# An antibody Fv against a putative pterin-4-alpha-carbinolamine dehydratase

The surface this antibody covers centers on an exposed loop rich in small residues, flanked by arginine-bearing strands, a second loop and parts of helices. It belongs to a putative pterin-4-alpha-carbinolamine dehydratase from Pseudomonadota. All structures and binding effects here are computed, and only experiments could confirm them.

Target sequence: MLELLSTDARAALAASGWAPTAGRDAIRKRYQFADFNAAFSFMTRVALKAELMNHHPEWSNSWNVVDITLSTHDANGLTSHDETLAHFIDKAARIAN

Starting Fv: VH: QVQLVQSGAEVQKPGASVKVSCKASGYTFTDNDMNWVRQATGQGLEWMGWMNPKSGETGYAQKFQGRVTLTRNTSISTAYMELTSLRSEDTAVYYCATWVRPKEDPDRDDMYWGQGTLVTVSS VL: DIQLTQSPSSLSASVGDSVTITCRASQGVGWGLAWYQQRPGKVPEVLIYAVTIRQSGVPSRFSGSGSGTDFTLTISSLQPEDVATYYCQKNSKYSKTFGQGTRLEIK

Numbering is sequential along each chain. Antibody residues are marked heavy-chain or light-chain, and unmarked ones are the target's. Each variant is built on, and compared with, the best design so far: the working design.

## The CDR loops around A22, R28 and N76

Heavy-chain D109, in CDR-H3, packs against A22, hydrogen-bonds to its backbone and forms a salt bridge with R28. How would affinity compare with D109→S? It is predicted to be lower. The variant cannot be placed reliably on the target, but serine is shorter and uncharged, so it probably cannot stand in for the carboxylate.

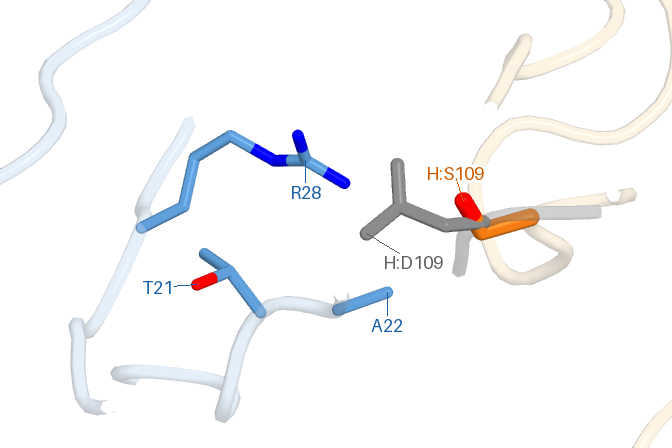
Heavy-chain D109→S overlaid on the earlier pose near T21, A22 and R28, with the old side chain gray, the new one orange and the target blue. These views use one predicted model apiece and draw its polar contacts as dashes; the description keeps to bonds found in a majority of the models.

Light-chain G28 grazes L4, while light-chain K93 rests against H73. Does combining G28→Y with K93→T help or hurt? It hurts predicted binding, and no dependable pose emerges. A bulky ring may crowd CDR-L1, or threonine may be too short to reach H73; the two effects cannot be separated.

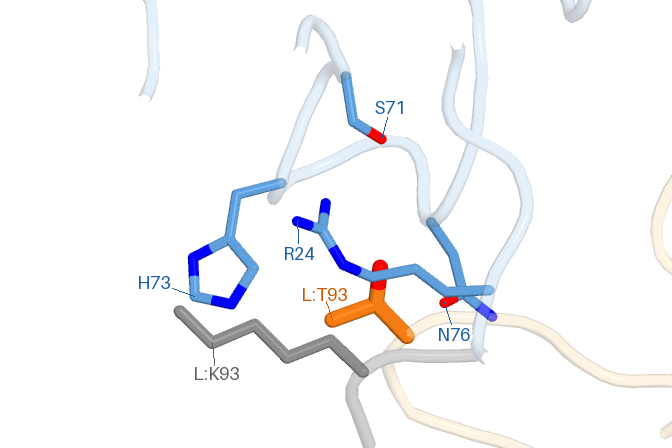
Light-chain K93→T with R24, S71, H73 and N76.

Light-chain S92, in CDR-L3, lies against N76. What happens to binding with S92→G? It is expected to decrease. The new contacts are uncertain, though glycine removes the side chain and may loosen the loop.

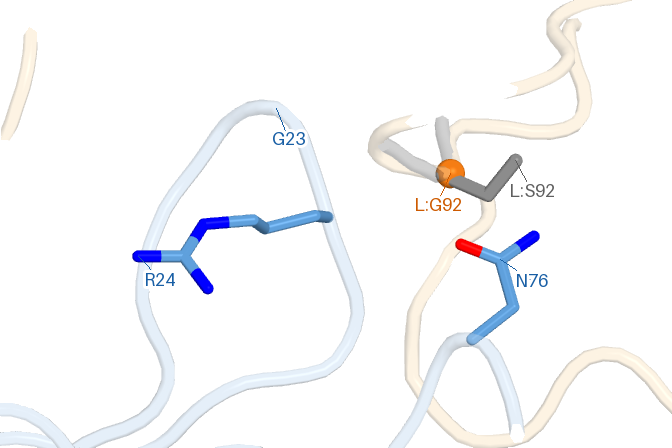
Light-chain S92→G with G23, R24 and N76.

Heavy-chain R108 meets R28 through a backbone hydrogen bond. Does R108→Y weaken or strengthen the grip? It weakens the modelled grip and leaves the pose unresolved. A backbone bond could survive a side-chain swap, so the contact alone does not explain this.

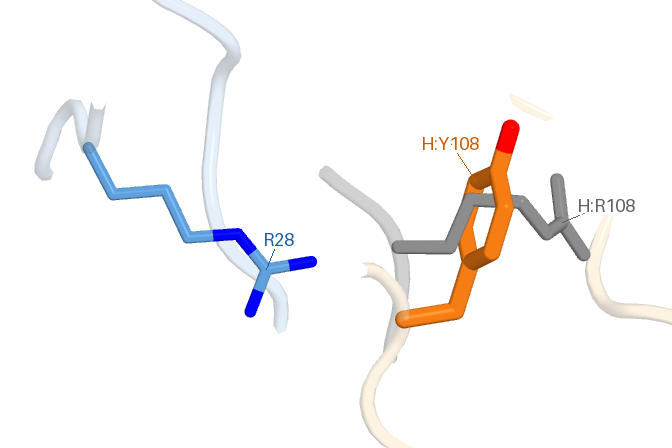
Heavy-chain R108→Y beside R28.

Heavy-chain K103 only brushes R30, and light-chain S92 sits against N76. Would skipping the pair K103→T and S92→E mean missing a better binder? No, predicted binding declines, with no trustworthy pose. Either mutation could be responsible, although this and the glycine variant would both fit a preference for serine in CDR-L3.

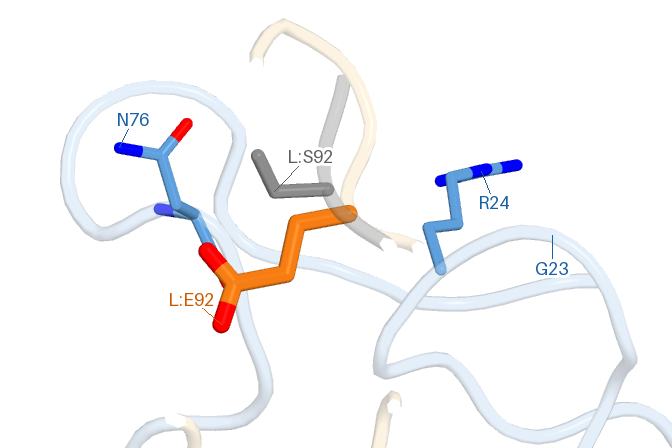
Light-chain S92→E overlaid on the earlier pose near G23, R24 and N76.

Light-chain G30, in CDR-L1, makes glancing contact with L4, R10 and D25. Imagine a version differing only by G30→A: how does it compare? Its computed affinity is lower, and its position is unclear. There may be no room for a methyl group, or the loop may need a backbone shape that favors glycine.

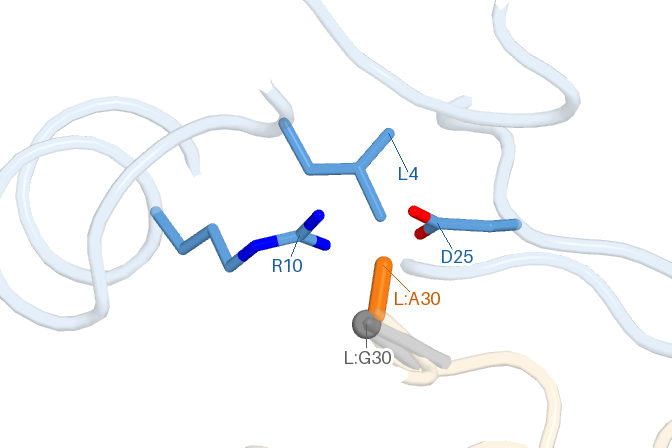
Light-chain G30→A overlaid on the earlier pose near L4, R10 and D25.

Heavy-chain P106 packs against R30 and makes a backbone hydrogen bond to R28, while light-chain Y49, a framework residue, covers T21 and A22. Do P106→G and Y49→N together help or hurt? They hurt, by prediction, and give no settled pose. The pair removes both a loop-stiffening ring and a broad aromatic face, and either loss could matter.

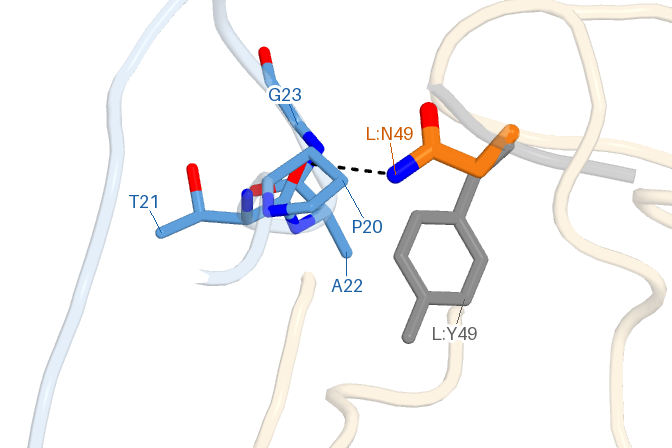
Light-chain Y49→N with P20, T21, A22 and G23.

## Along the stretch from P20 to R28

Light-chain N91 packs against G23. What happens when N91→L is introduced? Predicted binding stays about the same. Leucine only skims A22, G23, R24 and D25, apparently finding little hydrophobic surface to bury. The starting Fv remains the working design.

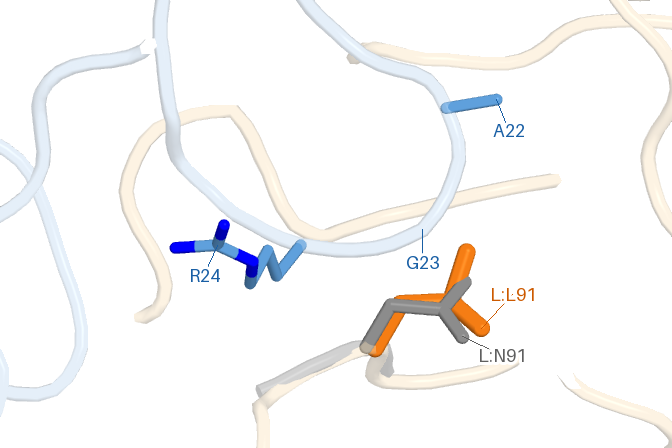
Light-chain N91→L with A22, G23 and R24.

Back in CDR-H3, heavy-chain D109 touches A22 and pairs with R28. Does D109→E weaken or strengthen the hold? It strengthens the predicted hold, and this variant becomes the working design.

Glutamate keeps the packing and backbone hydrogen bond at A22 but gives up the R28 salt bridge. Heavy-chain R101 loses both its salt bridge with D67 and its unfavorable closeness to R30, and heavy-chain P106 comes away from R30. Relief of that repulsion may contribute, but these mixed changes do not clearly explain the gain.

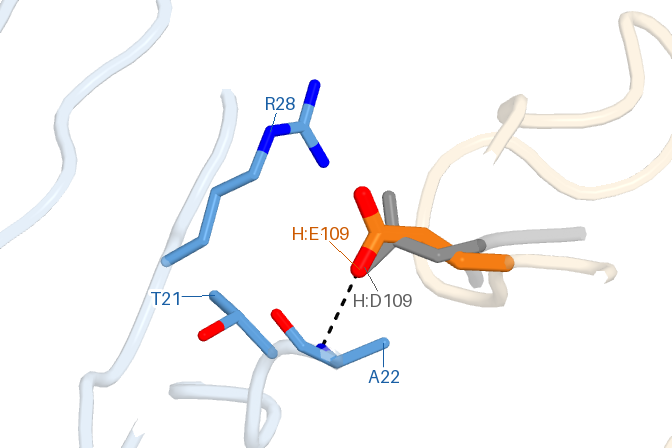
Heavy-chain D109→E with T21, A22 and R28.

Light-chain W31 spreads across R10, P20, I27 and L78 and makes a backbone hydrogen bond to D25; heavy-chain P106 retains its backbone bond to R28. Would passing over W31→D with P106→W cost us a better binder? No, predicted binding falls sharply, and no reliable pose is found. Putting a small acid on a largely hydrophobic patch is a plausible cause, but the added bulk in CDR-H3 could also be to blame.

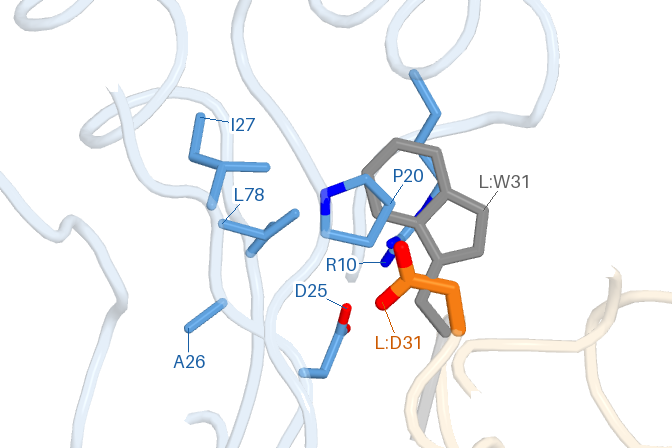
Light-chain W31→D overlaid on the earlier pose near R10, P20, D25, I27 and L78.

Light-chain N91 rests on G23, and light-chain Y94 now packs against H73 and hydrogen-bonds to it. How would a version with N91→D and Y94→P compare? Its predicted affinity is much higher, and both mutations join the working design.

The aspartate stays against G23, gains a hydrogen bond to its backbone and forms a backbone-to-backbone bond with R24. The proline packs against N76, as does light-chain K93. Heavy-chain W99 picks up G23, while light-chain W31 loses its bond to D25. A carboxylate suits exposed backbone amides and proline may steady CDR-L3, but neither mutation can take sole credit.

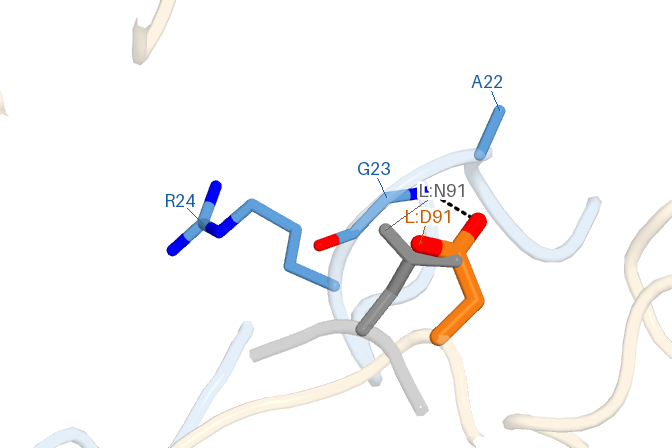
Light-chain N91→D with A22, G23 and R24.

## CDR-H3 against the target's loop and strands

Heavy-chain W99 lies over A22 and G23, and heavy-chain D107 now forms a salt bridge with R28. Does W99→M with D107→W help or hurt? It hurts badly in the model.

Methionine barely reaches A22. The new tryptophan packs against R28, K29, R30 and D67, with a hydrogen bond to D67 and a backbone one to R28. Heavy-chain E109 gains a salt bridge with R28, but heavy-chain R101 leaves that residue and light-chain D91 loses its R24 bond. Perhaps the new strand contacts cannot repay a looser hold on the central loop.

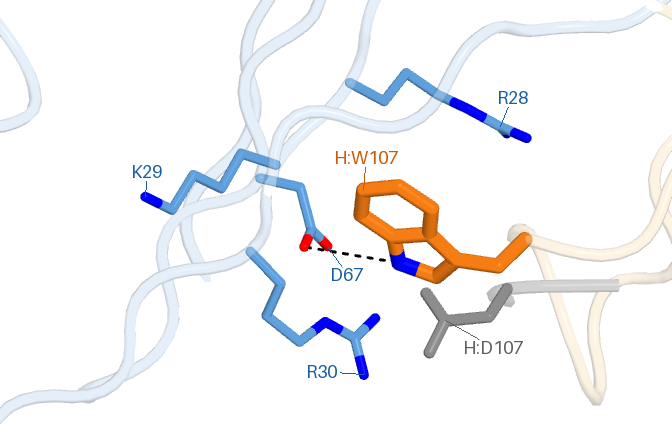
Heavy-chain D107→W with R28, K29, R30 and D67.

In the working design, heavy-chain E109 packs against A22 and bonds to its backbone. What does E109→A do to binding? Predicted binding drops steeply, with no credible pose. Alanine's side chain cannot accept a hydrogen bond, and together with the serine result this suggests the position needs a carboxylate.

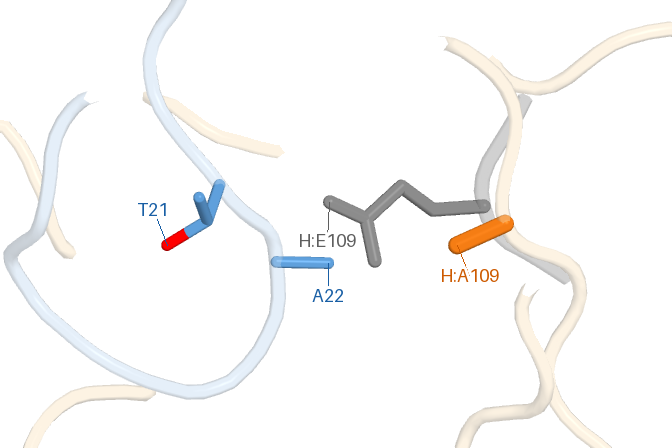
Heavy-chain E109→A overlaid on the earlier pose near T21 and A22.

Heavy-chain D107 pairs with R28 while heavy-chain E109 holds A22. Do D107→N and the reversion E109→D weaken or strengthen the grip? They strengthen it in the prediction, and both are carried forward.

The asparagine rests on A19, and the restored aspartate keeps the A22 contacts while taking over the R28 salt bridge. Heavy-chain P106 returns to R30. Heavy-chain W99 and light-chain D91 stop packing against G23, and the latter loses its R24 bond. One acid may now serve both A22 and R28. Since glutamate was favored earlier, the preferred length probably depends on the surrounding residues.

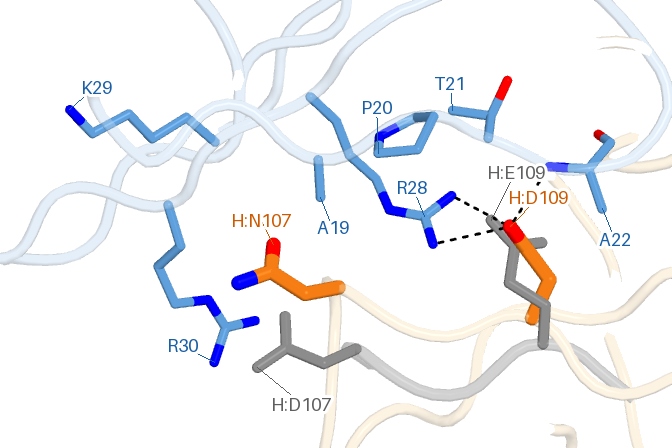
Heavy-chain E109→D and D107→N with A19, P20, T21, A22, R28, K29 and R30.

## Around R30 and N76

Heavy-chain N52, in CDR-H2, has no lasting target contact, and heavy-chain K103 just grazes R30. Would leaving out N52→D with K103→E mean missing a better binder? No, the variant is predicted to bind about the same and is not kept. Neither acid makes steady contact, so they are probably too distant to exploit the target's arginines.

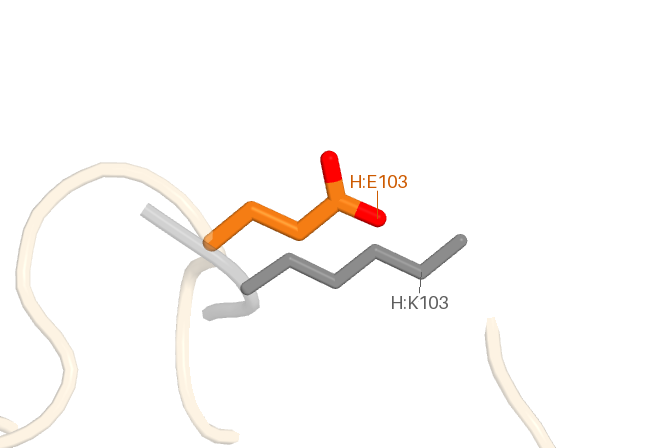
Heavy-chain K103→E, with no target residue close enough to draw.

Light-chain P94 packs against N76. Imagine changing only P94→T: where does affinity go? It is computed to be lower. Threonine keeps the packing and adds a hydrogen bond to N76. Light-chain D91 and K93 also gain contacts with G23, while light-chain Y49 loses T21. The contacts do not account for the decline; proline's rigidity may be worth more than the added bonds.

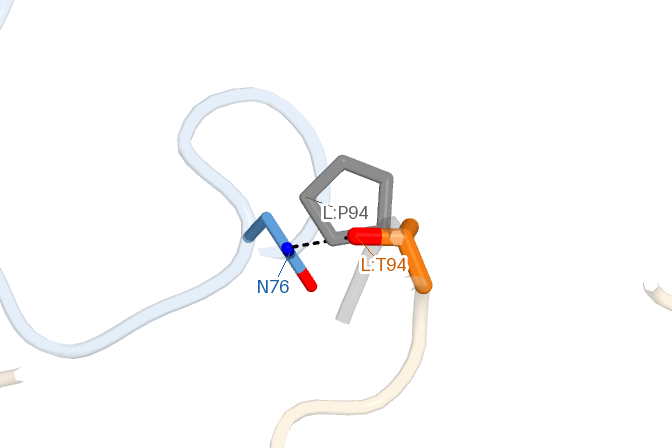
Light-chain P94→T beside N76.

Heavy-chain P106 again touches R30 and makes its backbone bond to R28. Does P106→K help or hurt? It hurts predicted binding severely. Lysine keeps the backbone bond but loses the R30 packing and brings positive charge near the arginines. Glycine and tryptophan also fared poorly here, albeit in paired variants, so proline's shape may be the common need.

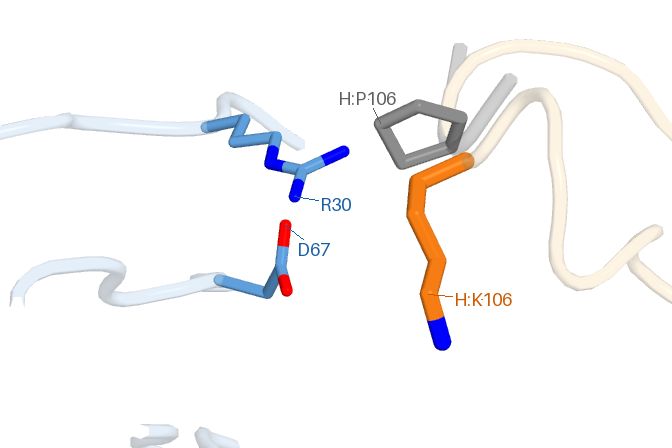
Heavy-chain P106→K with R30 and D67.

## What this surface asks of a binder

The best design overall carries heavy-chain D107→N and light-chain N91→D and Y94→P. It is predicted to bind far better than the starting Fv, with a confidently modelled interface.

Final Fv: VH: QVQLVQSGAEVQKPGASVKVSCKASGYTFTDNDMNWVRQATGQGLEWMGWMNPKSGETGYAQKFQGRVTLTRNTSISTAYMELTSLRSEDTAVYYCATWVRPKEDPNRDDMYWGQGTLVTVSS VL: DIQLTQSPSSLSASVGDSVTITCRASQGVGWGLAWYQQRPGKVPEVLIYAVTIRQSGVPSRFSGSGSGTDFTLTISSLQPEDVATYYCQKDSKPSKTFGQGTRLEIK

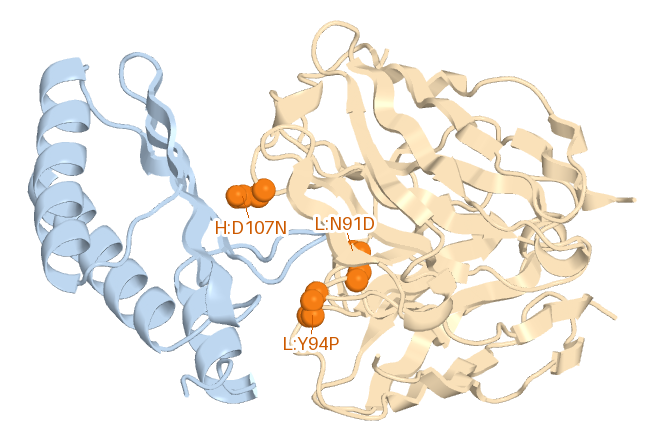
The final complex, with the target pale blue, the antibody pale orange and side chains that differ from the start as orange spheres.

The predictions favor holding the target's central loop by its backbone. That means an acid at heavy-chain 109 for A22, with aspartate also reaching R28 when heavy-chain 107 is asparagine. In the best design, light-chain D91 and K96 add bonds to the G23 backbone.

Aromatic faces supply much of the packing: light-chain W31 over R10, P20, I27 and L78, light-chain Y49 over T21 and A22, and heavy-chain W99 over A22. These look worth keeping, though each was changed only alongside another mutation.

The predictions also favor prolines at heavy-chain 106 and light-chain 94, facing R30 and N76, along with light-chain G30, light-chain S92 and heavy-chain R108. They argue against removing the acid at heavy-chain 109, putting lysine beside R30, or giving up a proline for an extra hydrogen bond.